# Fitting a helical minibinder to Kyanoviridae endonuclease V

The chemical problem at this site on DNA endonuclease V from Kyanoviridae is a mixed surface: aliphatic and aromatic side chains on helices, interspersed with hydroxyls and charges. A 63-residue minibinder has to cover the greasy parts without stranding polar groups away from water. All structures and binding effects here come from computation, not laboratory measurement.

Target sequence: MIDIEVIDNFLDQSYIDLVEDWILRHGKWSYRPNISGDPWGKIQNPWFHGLGIKIHDPSCPERDTFDSTGYTIMIPAILKIQETFGLPLNLMESCIRARFDMTLKAPENSIHDPHVDFNDPHYACILYINDSDGDTVIYNQRNLKDTFTIKKTISPKKNRLVFFNGAYCHTGHSPSKHQNRILLNSNYYIPL

Starting binder: MTKEEIAKLTFNELLEELVNTARMVQSYDDGDYEDDDPIYIKLMSDEFNLATEIALQMLEKEK

Backbone model:
Amino acid sequence: MIDIEVIDNFLDQSYIDLVEDWILRHGKWSYRPNISGDPWGKIQNPWFHGLGIKIHDPSCPERDTFDSTGYTIMIPAILKIQETFGLPLNLMESCIRARFDMTLKAPENSIHDPHVDFNDPHYACILYINDSDGDTVIYNQRNLKDTFTIKKTISPKKNRLVFFNGAYCHTGHSPSKHQNRILLNSNYYIPL
Amino acid sequence: MTKEEIAKLTFNELLEELVNTARMVQSYDDGDYEDDDPIYIKLMSDEFNLATEIALQMLEKEK
Repeated sequence: MIDIEVIDNFLDQSYIDLVEDWILRHGKWSYRPNISGDPWGKIQNPWFHGLGIKIHDPSCPERDTFDSTGYTIMIPAILKIQETFGLPLNLMESCIRARFDMTLKAPENSIHDPHVDFNDPHYACILYINDSDGDTVIYNQRNLKDTFTIKKTISPKKNRLVFFNGAYCHTGHSPSKHQNRILLNSNYYIPL
Repeated sequence: MTKEEIAKLTFNELLEELVNTARMVQSYDDGDYEDDDPIYIKLMSDEFNLATEIALQMLEKEK
């Protein structure tokens, strides 16, 4: 069982440069009023808004909102994640979902609400696409009702990968010193 | 493009071809098209084969 791993310079530089350029110029971005929470619930903090690109989610019935080209471009990254962490390499077997998230410049210390991505056992993975600020925070606790203590804080850095046990509660900050903060958020089944 | 032609490309050539092919696929996605258009199907196949070869070269470097 992998706990938490951080890898810098995870992908070939020419490839991550292509990904950054592609999604900024051609990505199918959609506005999300709350990037980390319920996008259609009542919004309590206007600084939690951002943009998202759905590229892979077999459970989602609304397929016309997917960026299929974005998925195909990211196949190499997803396969490398799966290979790196000993997951089955079948394109559809290991990856639960993948999406790009962009948070937008906000006041200093704009920390989002703690969450887990799924209630069932899974791995969570964050690949930072660009240089930015707004740390990701992973807590020791697995129950959202607990008092949180910080397990690890990770700063955004282009081509930095964070792979961790998804049972840990976690969150991120909106950037305060950069126009945006872009990452690929992907989730993986834990092999039985 | 055939899988043999793709296999002869360097990594950077594969990236360039992927971008060019992805632009053409997106042009179809943005327009009025039929899901069974043979040109669209071919472009998506080329896109997938290019991405797969890039992945194979990345994984070979891991060894």

Each design mutates the baseline, the best binder so far. Mutated positions are always the binder's, and the residues they touch are the target's.

## F11L, N12F and D29K

Phe11 packs against target Asp12 and Tyr15, Asn12 hydrogen-bonds to Ser14, and Asp29 grazes Lys28, Ser68 and Thr69. Predicted binding is greatly reduced. The binder shifts, Leu11 keeps only Asp12, Phe12 finds no steady partner and Lys29 merely brushes Ser68. Losing the hydrogen bond may contribute.

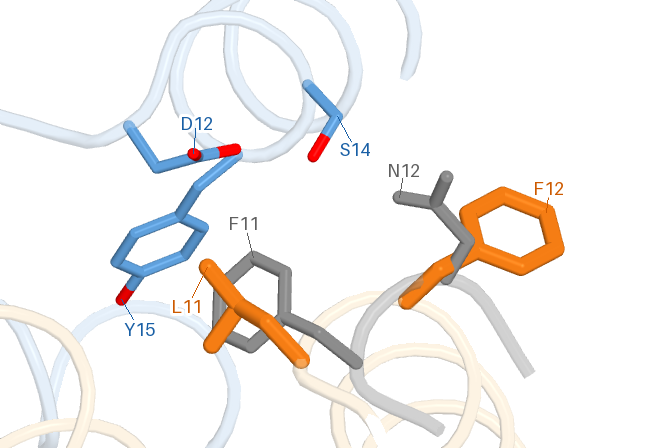
F11L and N12F near target Asp12, Ser14 and Tyr15, with old side chains gray, new ones orange and target residues blue. Each close-up shows one of several predicted models, with close polar atoms joined by dashes; the text goes by what most predictions agree on, which may be fewer bonds.

## F11L and E47P

Phe11 again starts against target Asp12 and Tyr15, while Glu47 hydrogen-bonds to Thr69 and packs against Thr69 and Thr72. The modelled interface improves, and this becomes the baseline. Leu11 touches Asp12 and Pro47 has no steady contact, but the binder repositions: its Leu18 gains target Pro76, and its Thr21 and Ala22 gain Thr72. That packing may outweigh the lost contacts.

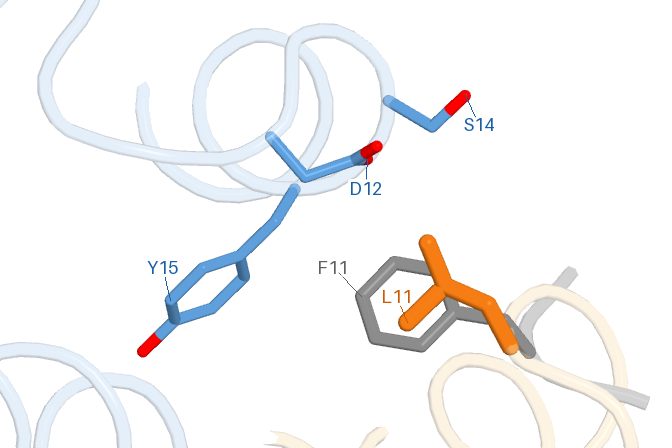
F11L beside target Asp12, Ser14 and Tyr15.

## V25I and M58Q

Val25 rests on target Ser68 and Thr69, and Met58 on Tyr15 and Pro76. The calculation strongly disfavors the pair. No reliable binding arrangement emerges, perhaps because glutamine brings a polar amide between two rings, though the mutations are not separated.

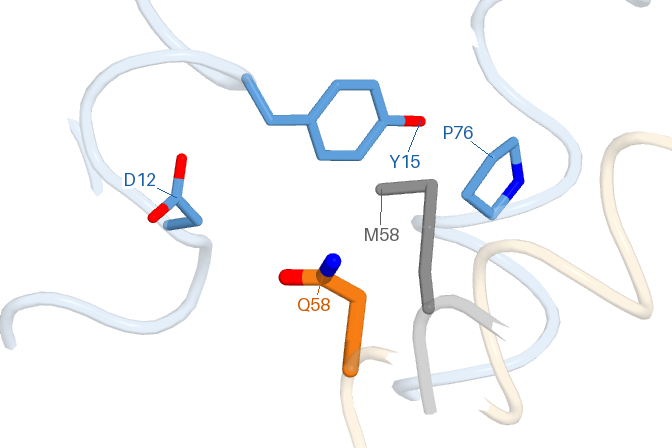
M58Q overlaid on the earlier pose, near target Asp12, Tyr15 and Pro76.

## V19L, L56W and E62H

Val19 touches target Leu18, Leu56 touches Leu89, and Glu62 forms a salt bridge with Lys80. Predicted binding is reduced. Leu19 keeps its partner, Trp56 adds Leu79, and His62 hydrogen-bonds to Asp12. These gains apparently cannot offset the lost salt bridge and lost packing on target Trp22 and Thr69.

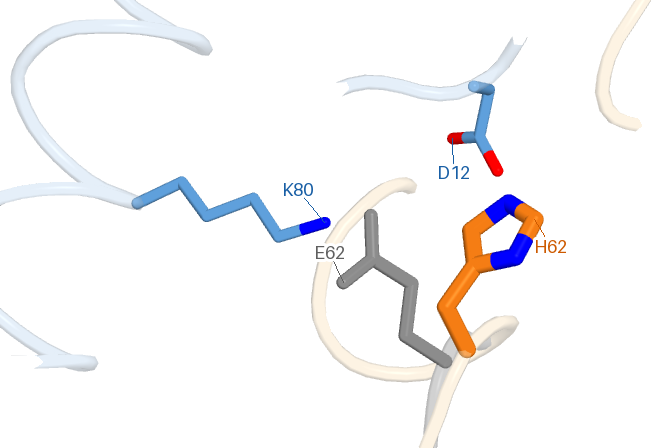
E62H with target Asp12 and Lys80.

## L11F, D29V and D35H

Leu11 touches target Asp12, Asp29 hydrogen-bonds to Ser68, and Asp35 lies against Arg63, close to the like-charged Asp64. The combination is expected to enhance affinity and becomes the baseline, retaining Pro47. The restored Phe11 touches Asp12, while Val29 and His35 only graze Ser68 and Asp64, respectively. Relief of charge repulsion is a plausible reason. Binder Leu56 also gains target Leu79, and binder Lys63 pairs with Glu83.

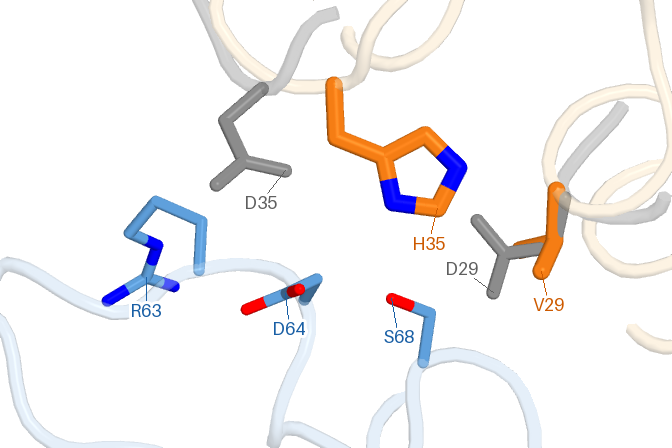
D35H and D29V near target Arg63, Asp64 and Ser68.

## A22T and F48V

Ala22 nestles against target Trp22, Thr72 and Ile73, and Phe48 against Tyr71. The modelled interface deteriorates sharply. Thr22 trades Thr72 for Thr69, Val48 has no steady contact, and binder Leu18 loses target Pro76. Threonine may crowd a snug spot, while valine seems too short to replace the ring.

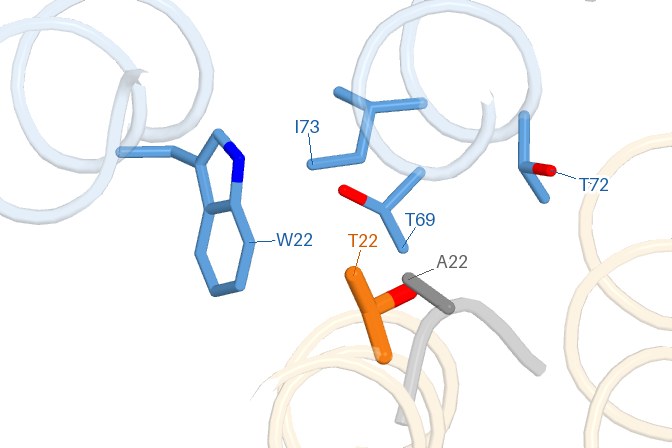
A22T among target Trp22, Thr69, Thr72 and Ile73.

## T21V, V25I and A51S

Thr21 touches target Thr72, Val25 spans Ser68, Thr69 and Thr72, and Ala51 skims Thr72 and Ile75. The calculation disfavors this design. Val21 loses its contact, Ile25 keeps only Thr72, and Ser51 stays marginal. Shape seems to matter more here than added hydrophobicity.

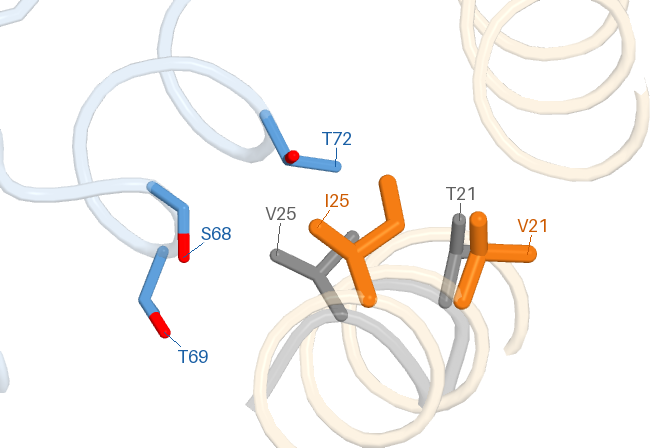
V25I and T21V beside target Ser68, Thr69 and Thr72.

## N12K and Q26R

Asn12 now only brushes target Ser14, and Gln26 packs against Thr69. Predicted binding is essentially unchanged, so the baseline stays. Lys12 has no steady partner and Arg26 keeps Thr69. Neither new charge finds a salt bridge, which may explain the indifference.

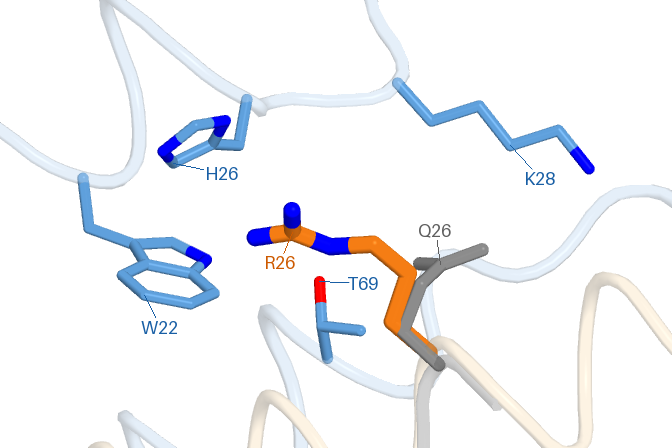
Q26R near target Trp22, His26, Lys28 and Thr69.

## A22G, A51Q and A55G

Ala22 contacts target Trp22, Thr72 and Ile73, Ala51 lies lightly on Thr72 and Ile75, and Ala55 meets Ile75 and Pro76. These mutations are expected to reduce affinity greatly. The binder cannot be placed with confidence. Glycine removes packing methyl groups and tends to destabilize helices, and glutamine may not fit.

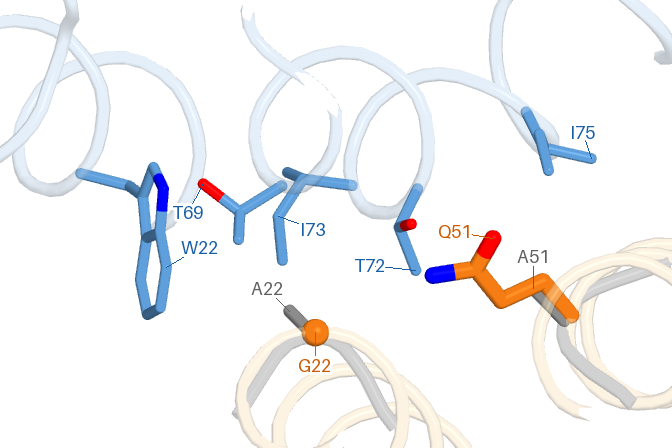
A22G and A51Q overlaid on the earlier pose, near target Trp22, Thr69, Thr72, Ile73 and Ile75.

## A51F and L59I

Ala51 grazes target Thr72 and Ile75, while Leu59 reaches Leu79, Lys80, Glu83 and Leu89. Predicted binding falls steeply, and no dependable pose remains. Phenylalanine may be too bulky, and isoleucine, branching nearer the backbone, may not reproduce leucine's fit.

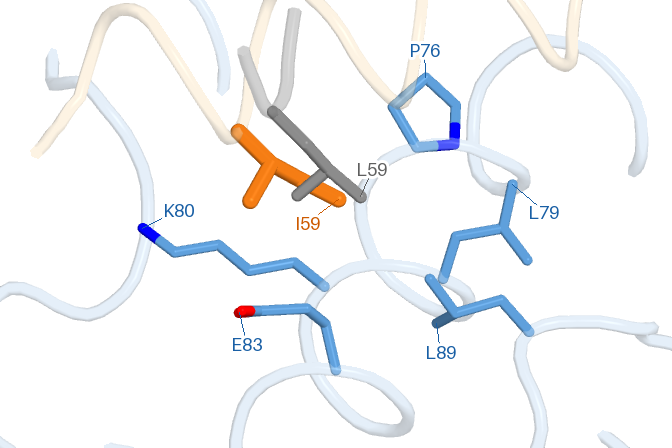
L59I with target Pro76, Leu79, Lys80, Glu83 and Leu89.

## L18V and L59E

Binder Leu18 covers target Thr72, Ile73 and Pro76, and Leu59 sits among Leu79, Lys80, Glu83 and Leu89. The design is heavily disfavored by the calculation, which leaves its placement uncertain. Valine probably falls short, and glutamate would put a charge beside leucines and another acid.

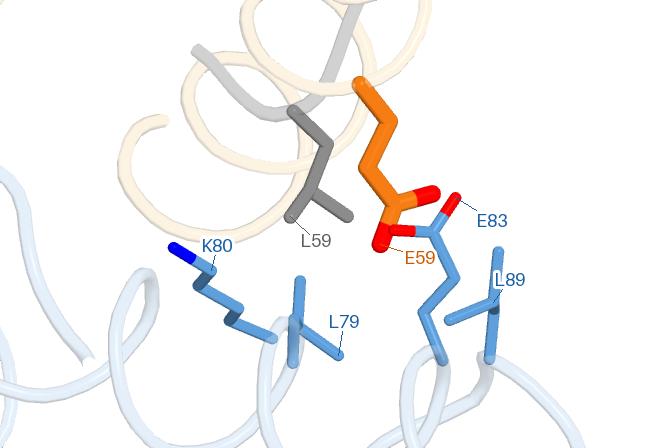
L59E overlaid on the earlier pose, near target Leu79, Lys80, Glu83 and Leu89.

## L18A, V19S and L59V

Binder Leu18 lies across target Thr72, Ile73 and Pro76, Val19 meets target Leu18, and Leu59 occupies the patch around Leu79. The modelled interface deteriorates severely, with no credible docking. Each mutation removes nonpolar surface, which likely leaves too little to bury.

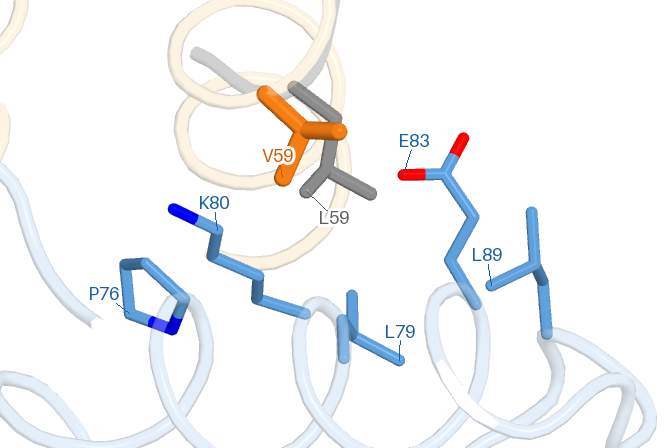
L59V overlaid on the earlier pose, near target Pro76, Leu79, Lys80, Glu83 and Leu89.

## H35F, E62Y and K63V

His35 skims target Asp64, while Glu62 and Lys63 form salt bridges with Lys80 and Glu83, respectively. Predicted binding is much reduced. The binder moves, and none of the new side chains holds a contact. The charge pairs may have helped position this end of the helix.

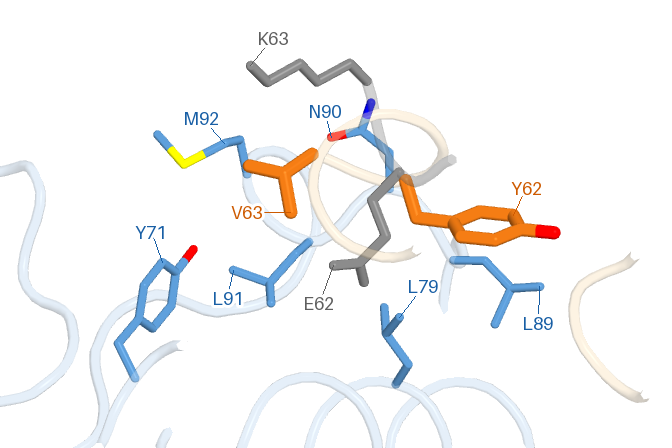
E62Y and K63V, with the old binder overlaid on the new pose, near target Tyr71, Leu79, Leu89, Asn90, Leu91 and Met92.

## M58D and L59I

Met58 packs against target Tyr15 and Pro76, and Leu59 against Leu79, Lys80, Glu83 and Leu89. A large loss of affinity is expected. In a shifted pose, Asp58 touches target Leu11, hydrogen-bonds to the Asp12 backbone and pairs with Lys80, while Ile59 keeps only Lys80 and Glu83. The polar gains apparently do not repay the lost hydrophobic packing.

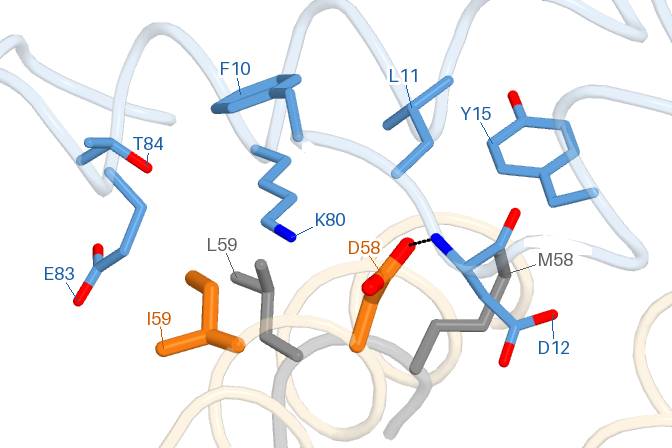
M58D and L59I, with the old binder overlaid on the new pose, near target Phe10, Leu11, Asp12, Tyr15, Lys80, Glu83 and Thr84.

## F11H and L59E

Phe11 rests on target Asp12, and Leu59 on the patch around Leu79 and Leu89. The calculation strongly disfavors the pair and settles on no convincing pose. Both designs with Glu59 behave this way, which casts suspicion on that charge without isolating it.

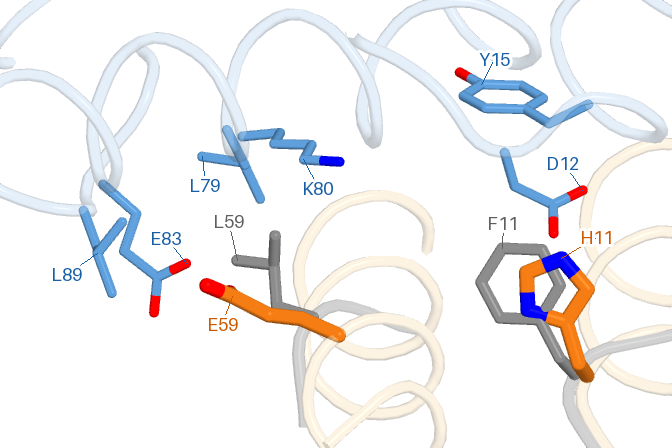
L59E and F11H overlaid on the earlier pose, near target Asp12, Tyr15, Leu79, Lys80, Glu83 and Leu89.

## R23E, L59Y and E62S

Arg23 has no steady contact, Leu59 touches target Leu79, Lys80, Glu83 and Leu89, and Glu62 pairs with Lys80. The modelled interface deteriorates. Glu23 remains unengaged, Tyr59 misses both leucines, and Ser62 only brushes Asp12 and Lys80. Lost packing and the lost salt bridge probably both count.

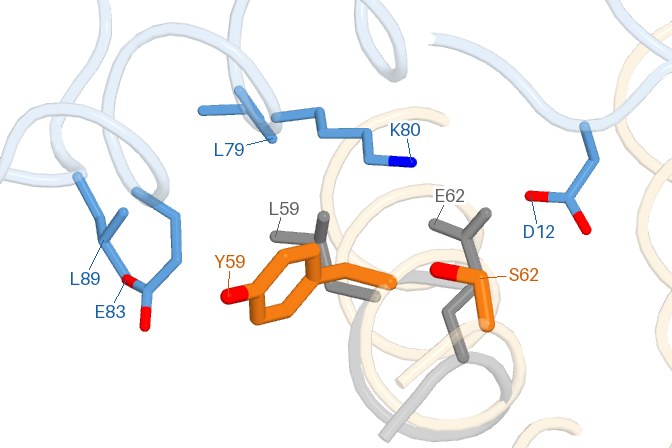
L59Y and E62S near target Asp12, Leu79, Lys80, Glu83 and Leu89.

## L18F and F48Y

Binder Leu18 contacts target Thr72, Ile73 and Pro76, and Phe48 contacts Tyr71. Predicted binding is sharply reduced, leaving no trustworthy pose. The ring at 18 may be too large, or the hydroxyl at 48 poorly accommodated.

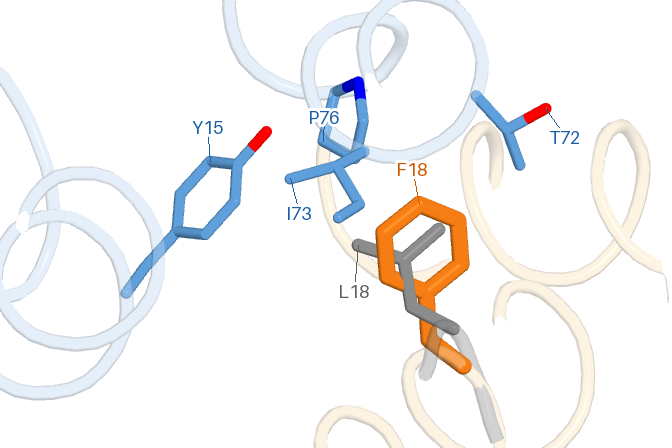
L18F near target Tyr15, Thr72, Ile73 and Pro76.

## What this target wants

The best design carries D29V, D35H and E47P, with Phe11 restored. Its interface is confidently modelled, and its predicted binding is greatly improved over the start.

Final binder: MTKEEIAKLTFNELLEELVNTARMVQSYVDGDYEHDDPIYIKLMSDPFNLATEIALQMLEKEK

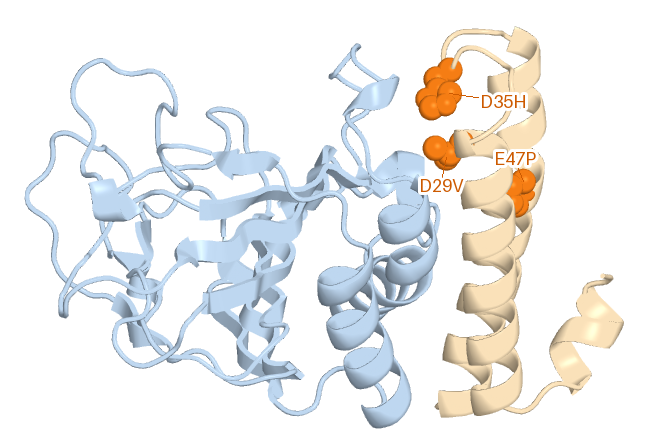
The final complex, with the target pale blue, the binder pale orange and side chains that differ from the start as orange spheres.

The predictions favor close nonpolar packing from two binder helices. On one, Leu18 covers target Thr72, Ile73 and Pro76, small Ala22 fits against Trp22, and Val25 spans Ser68, Thr69 and Thr72. On the other, Phe48 meets target Tyr71, small Ala55 meets Ile75 and Pro76, Met58 bridges Tyr15 and Pro76, and Leu59 reaches Leu79 and Leu89.

At the rim, the predictions favor binder Glu62 and Lys63 opposite target Lys80 and Glu83, no acid facing target Asp64, and the pose that accompanies Pro47. Binder positions 12 and 26 appear tolerant. Designs that resize Leu18 or Ala22, make position 58 polar, replace Leu59 or remove the salt bridges are disfavored. Since mutations always come in groups, each single-position preference remains an inference.